# Substitutions in a minibinder against a GAF domain-containing protein

Target, a GAF domain-containing protein: MVDKSQLLDELRLAVGSVPDYARTLPDFYRGIVHKLVSKMDQQFSVCLYTASEANFTQAAFAGVAPCEEAVIPYGEGLHSIAAIRGEMIFEKKADKQYIIAPFYKGHHLIGLLSFQIPREFYEIGEDDLIFIQEVTNFIEANYKYYE

Starting binder: SRKRGQFLEFAYRYLPGGNREIYERAAEDDEALIEGIEELSRRIDESPEISPEVKERAKELARKALELLREYMQ

The predicted pose of the binder on its target:
């Protein structure tokens, strides 16, 4: 029986520890995605993309398989919609759940944290979405120490 | 609360302070965002101070954003 509250508390501690050892922005990004998968490692994929005017480029990946191509062109798909809305997207499909959460410097989009989670193994709820927003808030609060 | 997303941030570089109410309204929901993109795109296009290259870029970005948002909302 999985206690989701305890799982999310453990993930908060794991993510919060990343600045203790990350020395560069790429190390910080890689640490974030690896810690996120560390407690949900079965069939989960977590990707972090950095945004440019033309595309989203994968800066870090952890999990079973890449969620998307290493470079996603702007102009179609859920990643573009998240970037346009300025707010997290949660899309539940037959086999998988997609969450795409943008993060910012002020109002300037820095990137997207992208989750692909099989429905069979884990059902995403409001507590999970709140947690994911906390992770993007954490990224926004910490990236400046690596600039 | 919503950030200014990709199009609104682009627009803010060319139409910042004088359009504050549009940006605040556009952060309320998806429909308001659509209305804001349409209005800001129009204002960029009508501005004599903005280069033709920026006007063309704004039209392309607005068209893509509106298409995606309208499909997403269906």
């Amino acid at each position: 029986m999985v206690d989701k509250s305890q799982l999310l508390d453990e993930l908060r501690l794991a993510v919060g520890s990343v600045p203790d050892y990350a020395r560069t922005l790429p190390d910080f990004y890689r640490g974030i995605v690896h810690k996120l998968v560390s407690k949900m490692d079965q069939q989960f994929s977590v990707c972090l993309y950095t945004a440019s005017e033309a595309n989203f480029t994968q800066a870090a990946f952890a999990g079973v398989a890449p969620c998307e191509e290493a470079v996603i062109p702007y102009g179609e798909g859920l990643h573009s919609i998240a970037a346009i809305r300025g707010e997290m997207i949660f899309e539940k499909k037959a086999d998988k759940q997609y969450i795409i959460a943008p993060f910012y410097k002020g109002h300037h989009l820095i990137g997207l944290l992208s989750f692909q989670i099989p429905r069979e193994f884990y059902e995403i709820g409001e507590d999970d979405l709140i947690f994911i927003q906390e992770v993007t808030n954490f990224i926004e609060a910490n990236y400046k120490y690596y600039e | 609360s919503r950030k200014r997303g990709q199009f609104l941030e682009f627009a803010y570089r060319y139409l910042p302070g004088g359009n504050r109410e549009i940006y605040e309204r556009a952060a309320e929901d998806d429909e308001a965002l659509i209305e804001g993109i349409e209005e800001l795109s129009r204002r960029i296009d009508e501005s004599p101070e903005i280069s033709p290259e920026v006007k063309e870029r704004a039209k392309e970005l607005a068209r893509k954003a509106l298409e995606l948002l309208r499909e997403y909302m269906q």

All structures and substitution effects described here were computed, not measured.

## Trial 1: R4H, Y72M

R4H with Y72M versus the starting baseline: predicted far worse. Binder loop residue R4 had contacted target H107, while Y72, in helix 4, lay against target I81, R85 and I89. The variant could not be placed reliably, leaving the cause unclear.

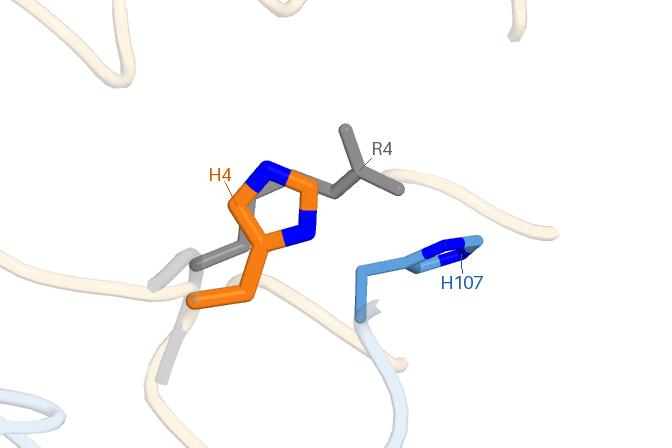
R4H beside target H107, with the old side chain gray, the new one orange and the target blue. In every panel, a dashed line is a polar contact in that particular model; a bond that most other predictions lack is treated as absent in the text.

## Trial 2: R2I, R4E

Benchmarked against the baseline, the R2I/R4E variant ranked far lower for predicted binding. Binder R2 had formed a salt bridge with target E87, which isoleucine cannot do. Losing positive charge may have hurt, but no dependable complex emerged.

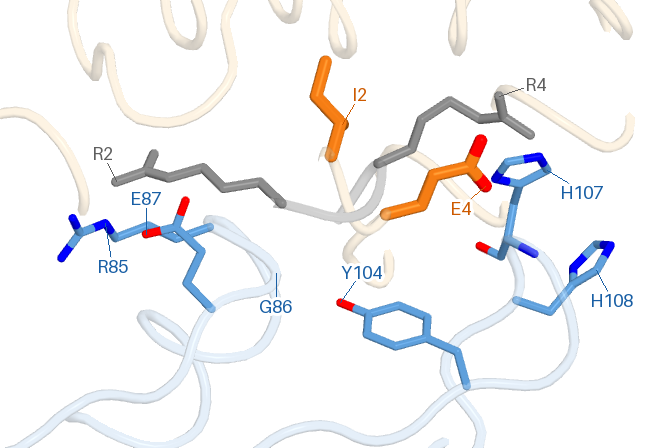
R4E and R2I with target R85, E87, Y104 and H107.

## Trial 3: Q6M, E9Q

Put simply, Q6M with E9Q was predicted to tighten binding. In binder helix 1, M6 kept the backbone hydrogen bond to target A83 and extended its packing beyond Y74 to E53, F56, A83 and L109. Flexible, nonpolar methionine plausibly suited this largely hydrophobic patch. Binder Q9, whose amide can donate hydrogen bonds as well as accept them, bonded to target H108 and the L109 backbone. Both substitutions entered the baseline.

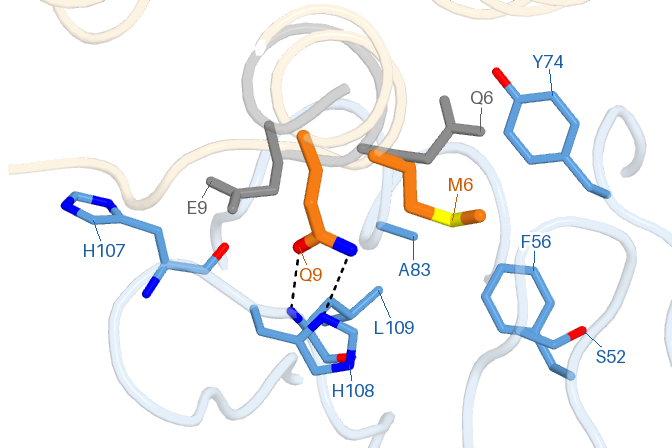
Q6M and E9Q with target F56, Y74, A83, H108 and L109.

## Trial 4: D29N, L61K

D29N with L61K versus the baseline: predicted about equivalent. Binder position 61 exchanged packing and a backbone hydrogen bond with target Y74 for a salt bridge to E53, perhaps an even trade. Position 29 made no lasting contact either way. Neither substitution was kept.

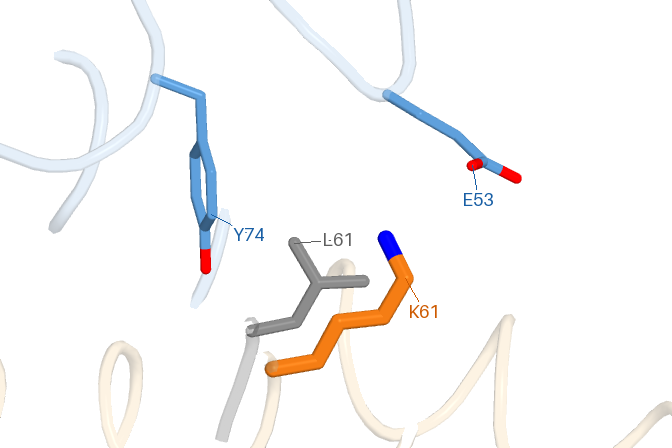
L61K with target E53 and Y74.

## Trial 5: R2I, Y72L

Against the baseline, the R2I/Y72L variant ranked lower for predicted binding. Binder I2 gave up the salt bridge to target E87 and bonded to H107 through its backbone. The smaller binder L72 still reached target I81 but no longer R85. Either loss could have mattered.

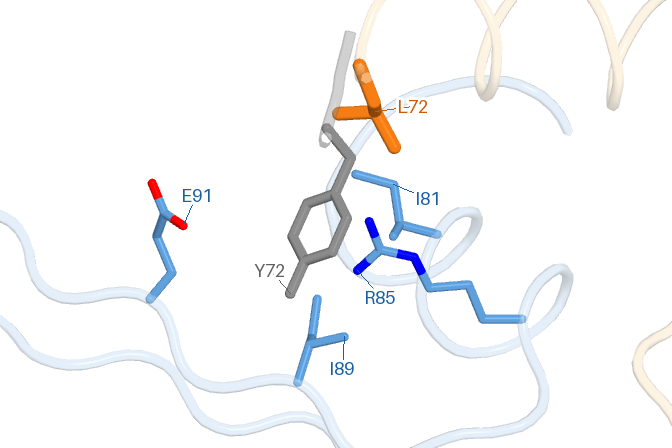
Y72L with target I81, R85, I89 and E91.

## Trial 6: K3R, R4L

K3R with R4L made the binder stick more tightly in the prediction. Binder R3 retained target Y104 packing and the E140 salt bridge, and bonded to the backbone of P102 instead of G86. Binder L4 preserved the contacts with target Y104 and H107, suggesting that these needed no positive charge. Both were carried forward, their separate contributions unknown.

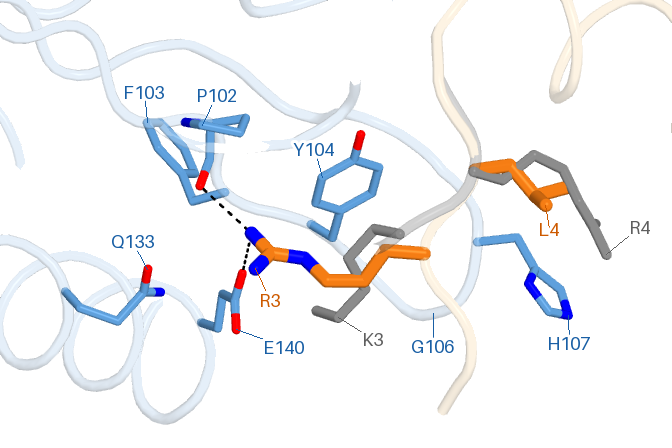
K3R and R4L with target P102, Y104, H107 and E140.

## Trial 7: S1V, A65M

S1V with A65M versus the baseline: predicted far worse. Binder position 1 lost a glancing contact with target G106. In helix 4, M65 kept target I84 and added Y74, while binder M6 lost target E53. The extra bulk may have disturbed the fit, but the contacts gave no clear explanation.

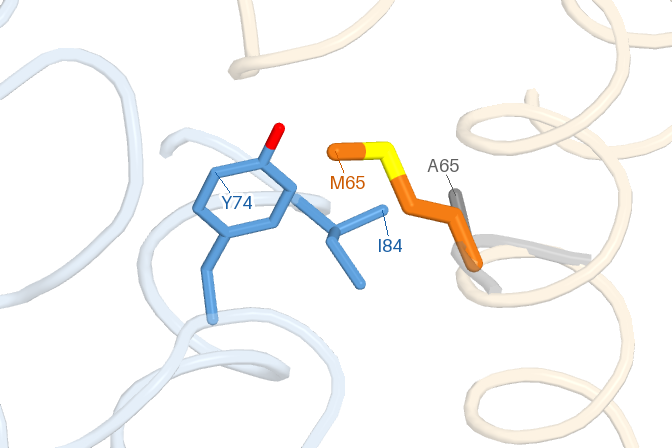
A65M with target Y74 and I84.

## Trial 8: R2Y, M6S, K64I

Compared with the baseline, the R2Y/M6S/K64I variant ranked far lower for predicted binding. Its placement was uncertain. Binder R2 had bonded to target H107, and binder M6 and K64 had both rested on target Y74. Small, polar serine probably could not replace methionine's packing, although its effect was not isolated.

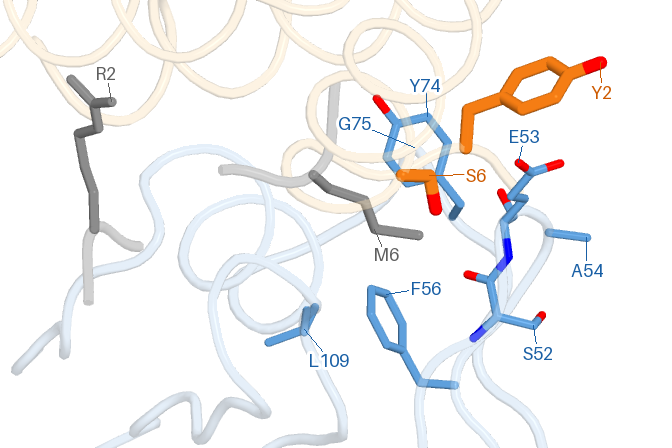
M6S and R2Y, overlaid on the earlier design's pose, with target E53, F56, Y74 and L109.

## Trial 9: D30Q, L33Q

In short, D30Q with L33Q was predicted to loosen binding. In binder helix 3, Q30 replaced a salt bridge to target R85 with a hydrogen bond. Binder Q33 bonded to the target I84 backbone but lost leucine's packing against R85. Neutral amides seemed poor replacements for charge pairing and nonpolar contact.

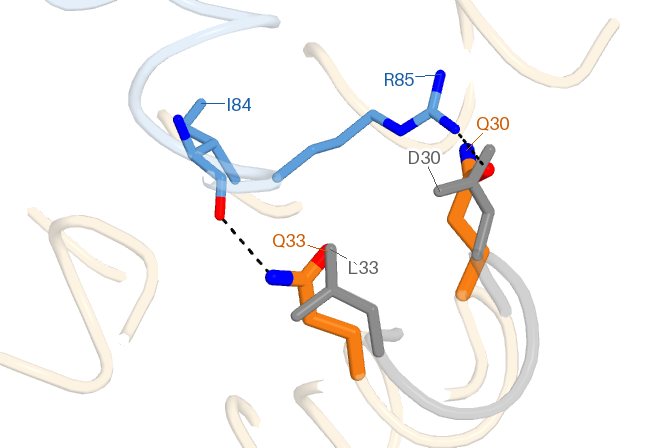
L33Q and D30Q with target I84 and R85.

## Trial 10: R3I, M6F

R3I with M6F versus the baseline: predicted far worse. Binder I3 stayed against target Y104 but lost the polar links to E140 and P102. Binder F6 no longer reached target F56, perhaps because a rigid ring adapts less readily than methionine. Binder Q9 also lost its hydrogen bond to target H108.

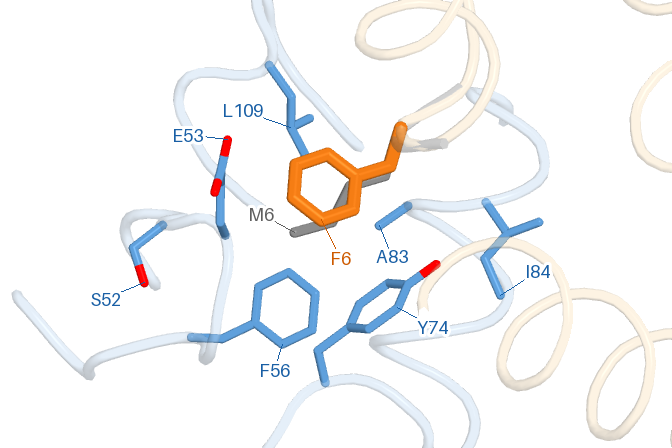
M6F with target E53, F56, Y74 and A83.

## Trial 11: F10Y, L68E

Benchmarked against the baseline, the F10Y/L68E variant ranked far lower for predicted binding. No reliable arrangement was found. Binder F10 had only grazed target E53, whereas L68 had nestled against target G75, E76, I81 and I84. Placing a carboxylate among isoleucines and beside another glutamate was the likelier problem.

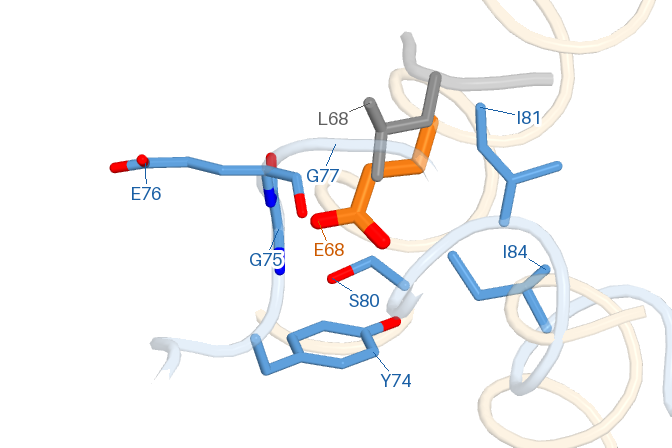
L68E, overlaid on the earlier design's pose, with target G75, E76, I81 and I84.

## Trial 12: D30W, K64V

D30W with K64V was expected to weaken binding greatly, and the modelled complex was unreliable. Tryptophan could not reproduce binder D30's salt bridge to target R85. Valine may also have been too short to cover target Y74 and G75 as lysine had.

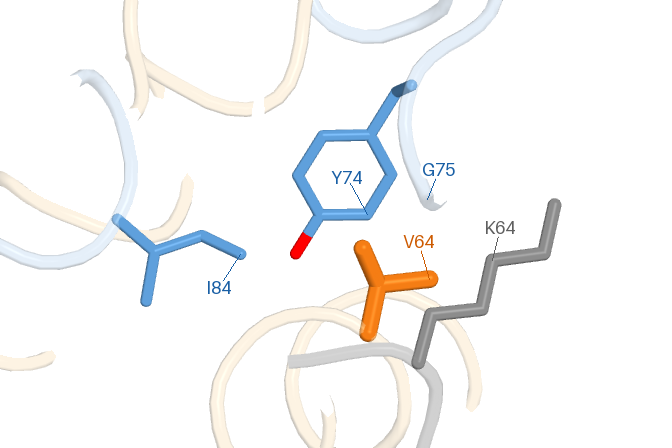
K64V, overlaid on the earlier design's pose, with target Y74, G75 and I84.

## Trial 13: R3K, N19T

R3K with N19T versus the baseline: predicted worse. Binder K3 bonded to the target G86 and G106 backbones instead of P102 and lacked the E140 salt bridge. Binder position 19 made no persistent contact before or after, so losing arginine was the more plausible cause.

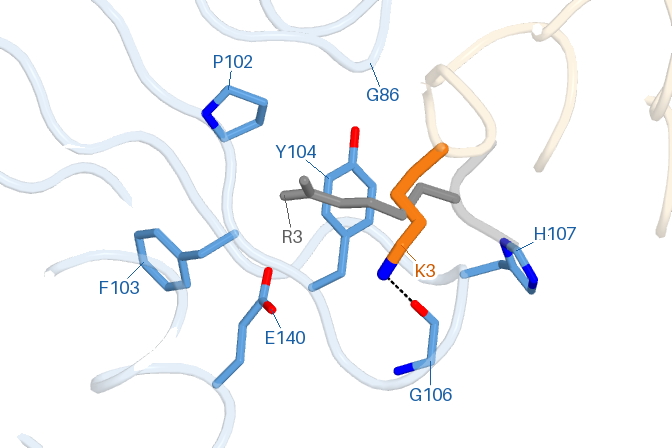
R3K with target G86, P102, Y104, G106 and E140.

## Trial 14: G17E, A27K, K59R

Set against the baseline, the G17E/A27K/K59R variant ranked higher for predicted binding. None of the new residues steadily touched the target, and binder A27 had only brushed target E87. Elsewhere, binder R2 regained its salt bridge to target E87 while other contacts were lost, leaving the gain without a clear explanation. All three joined the baseline.

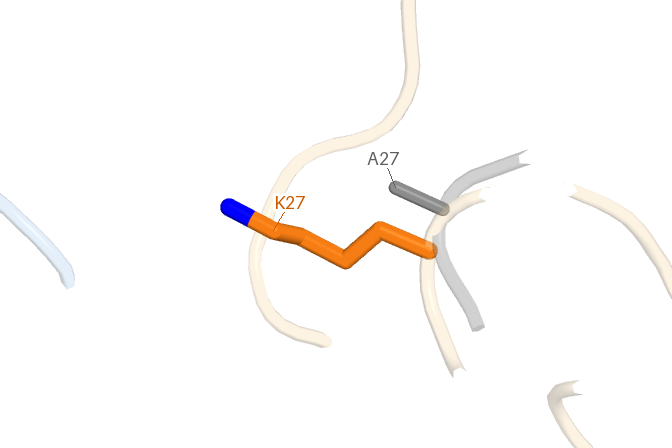
A27K, with no target residue near enough to draw.

## Trial 15: R2I, Q9I

Put simply, R2I with Q9I made predicted binding much weaker. Binder I2 again lost the salt bridge to target E87. Binder I9 lay against target H107, H108 and L109 but could not make glutamine's hydrogen bonds, and the added packing apparently did not offset these losses.

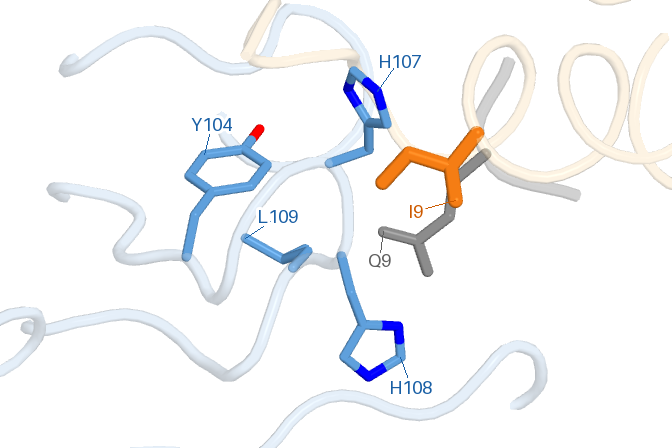
Q9I with target Y104, H107, H108 and L109.

## Trial 16: R2Q, G5L, D30Q

R2Q, G5L and D30Q versus the baseline: predicted far worse. The binder found no trustworthy position. The glutamines removed the charges that had paired with target E87 and R85. Binder G5 had lain close to target A83 through G86 and Y104, where leucine may not have fitted.

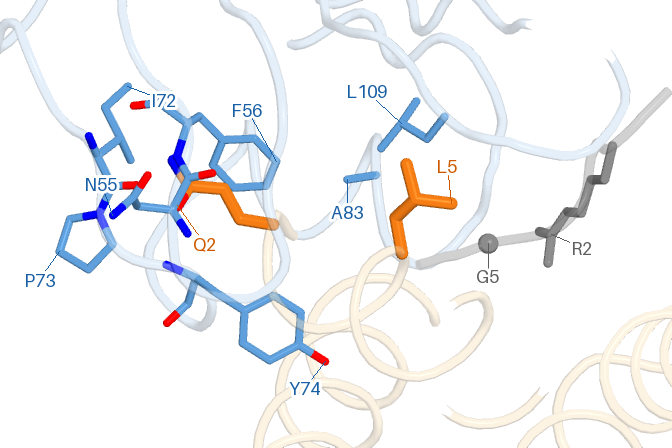
R2Q and G5L, overlaid on the earlier design's pose, with target F56, Y74, A83 and L109.

## Trial 17: R2I, L61K

Against the baseline, the R2I/L61K variant ranked far lower for predicted binding. Binder K61 traded packing on target Y74 for a salt bridge to E53, while binder I2 left target E87 and only skimmed G106 and H107. Because L61K had been tolerated in trial 4, albeit on an earlier baseline, R2I was the stronger suspect.

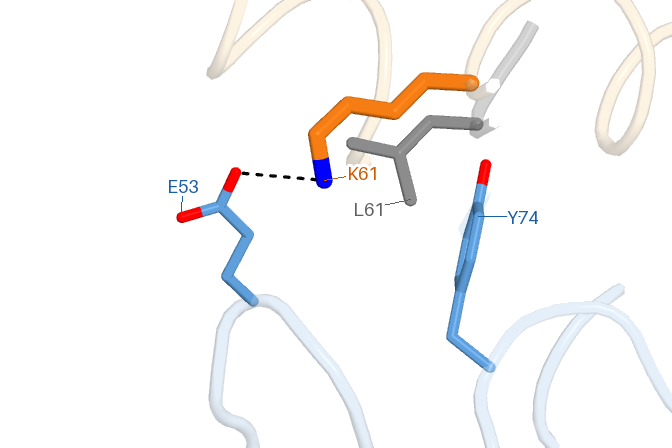
L61K with target E53 and Y74.

## Trial 18: R3M, F7W

R3M with F7W was predicted to make the binder hold far less tightly. Binder M3 kept target Y104 packing and the G86 backbone bond but lost the E140 salt bridge and G106 hydrogen bond. Binder position 7 stayed in marginal contact with target Y74, which pointed toward the missing arginine.

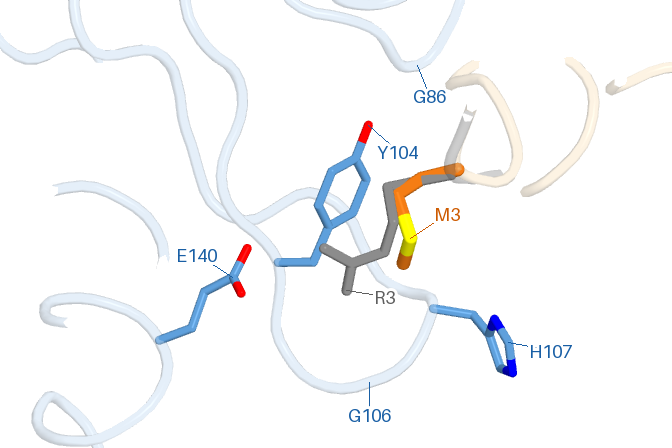
R3M with target G86, Y104, G106 and E140.

## Final design: K3R, R4L, Q6M, E9Q, G17E, A27K, K59R

The best design came from trial 14 and ranked far above the start for predicted binding, with a confidently modelled interface.

Final binder: SRRLGMFLQFAYRYLPEGNREIYERAKEDDEALIEGIEELSRRIDESPEISPEVKERARELARKALELLREYMQ

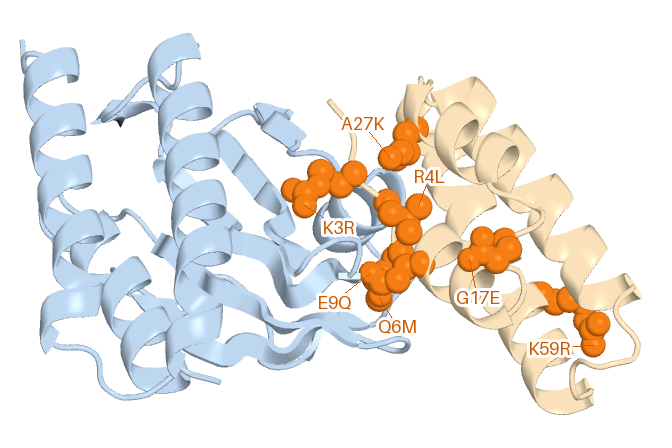
The final complex, with the target pale blue, the binder pale orange and side chains that differ from the start as orange spheres.

## What the predictions favored

Substitutions always came in groups, so individual preferences were inferred. In the binder's N-terminal loop, the predictions favored arginines at 2 and 3, facing target E87 and E140, and accepted leucine at 4. In helix 1, they favored flexible, nonpolar methionine at 6, against target F56, Y74 and L109, and a hydrogen-bonding amide at 9, beside target H108.

In binder helix 3, the favored residues were acidic D30, paired with target R85, and nonpolar L33 alongside. In helix 4, binder L61, K64, small A65, L68, L69 and aromatic Y72 supplied packing across target Y74, G75, I81, I84 and R85.

The predictions argued against removing the charges at binder positions 2, 3 or 30, adding bulk at 5 or 65, placing serine or phenylalanine at 6, making 9 nonpolar, shortening 64 or 72, and putting an acid at 68.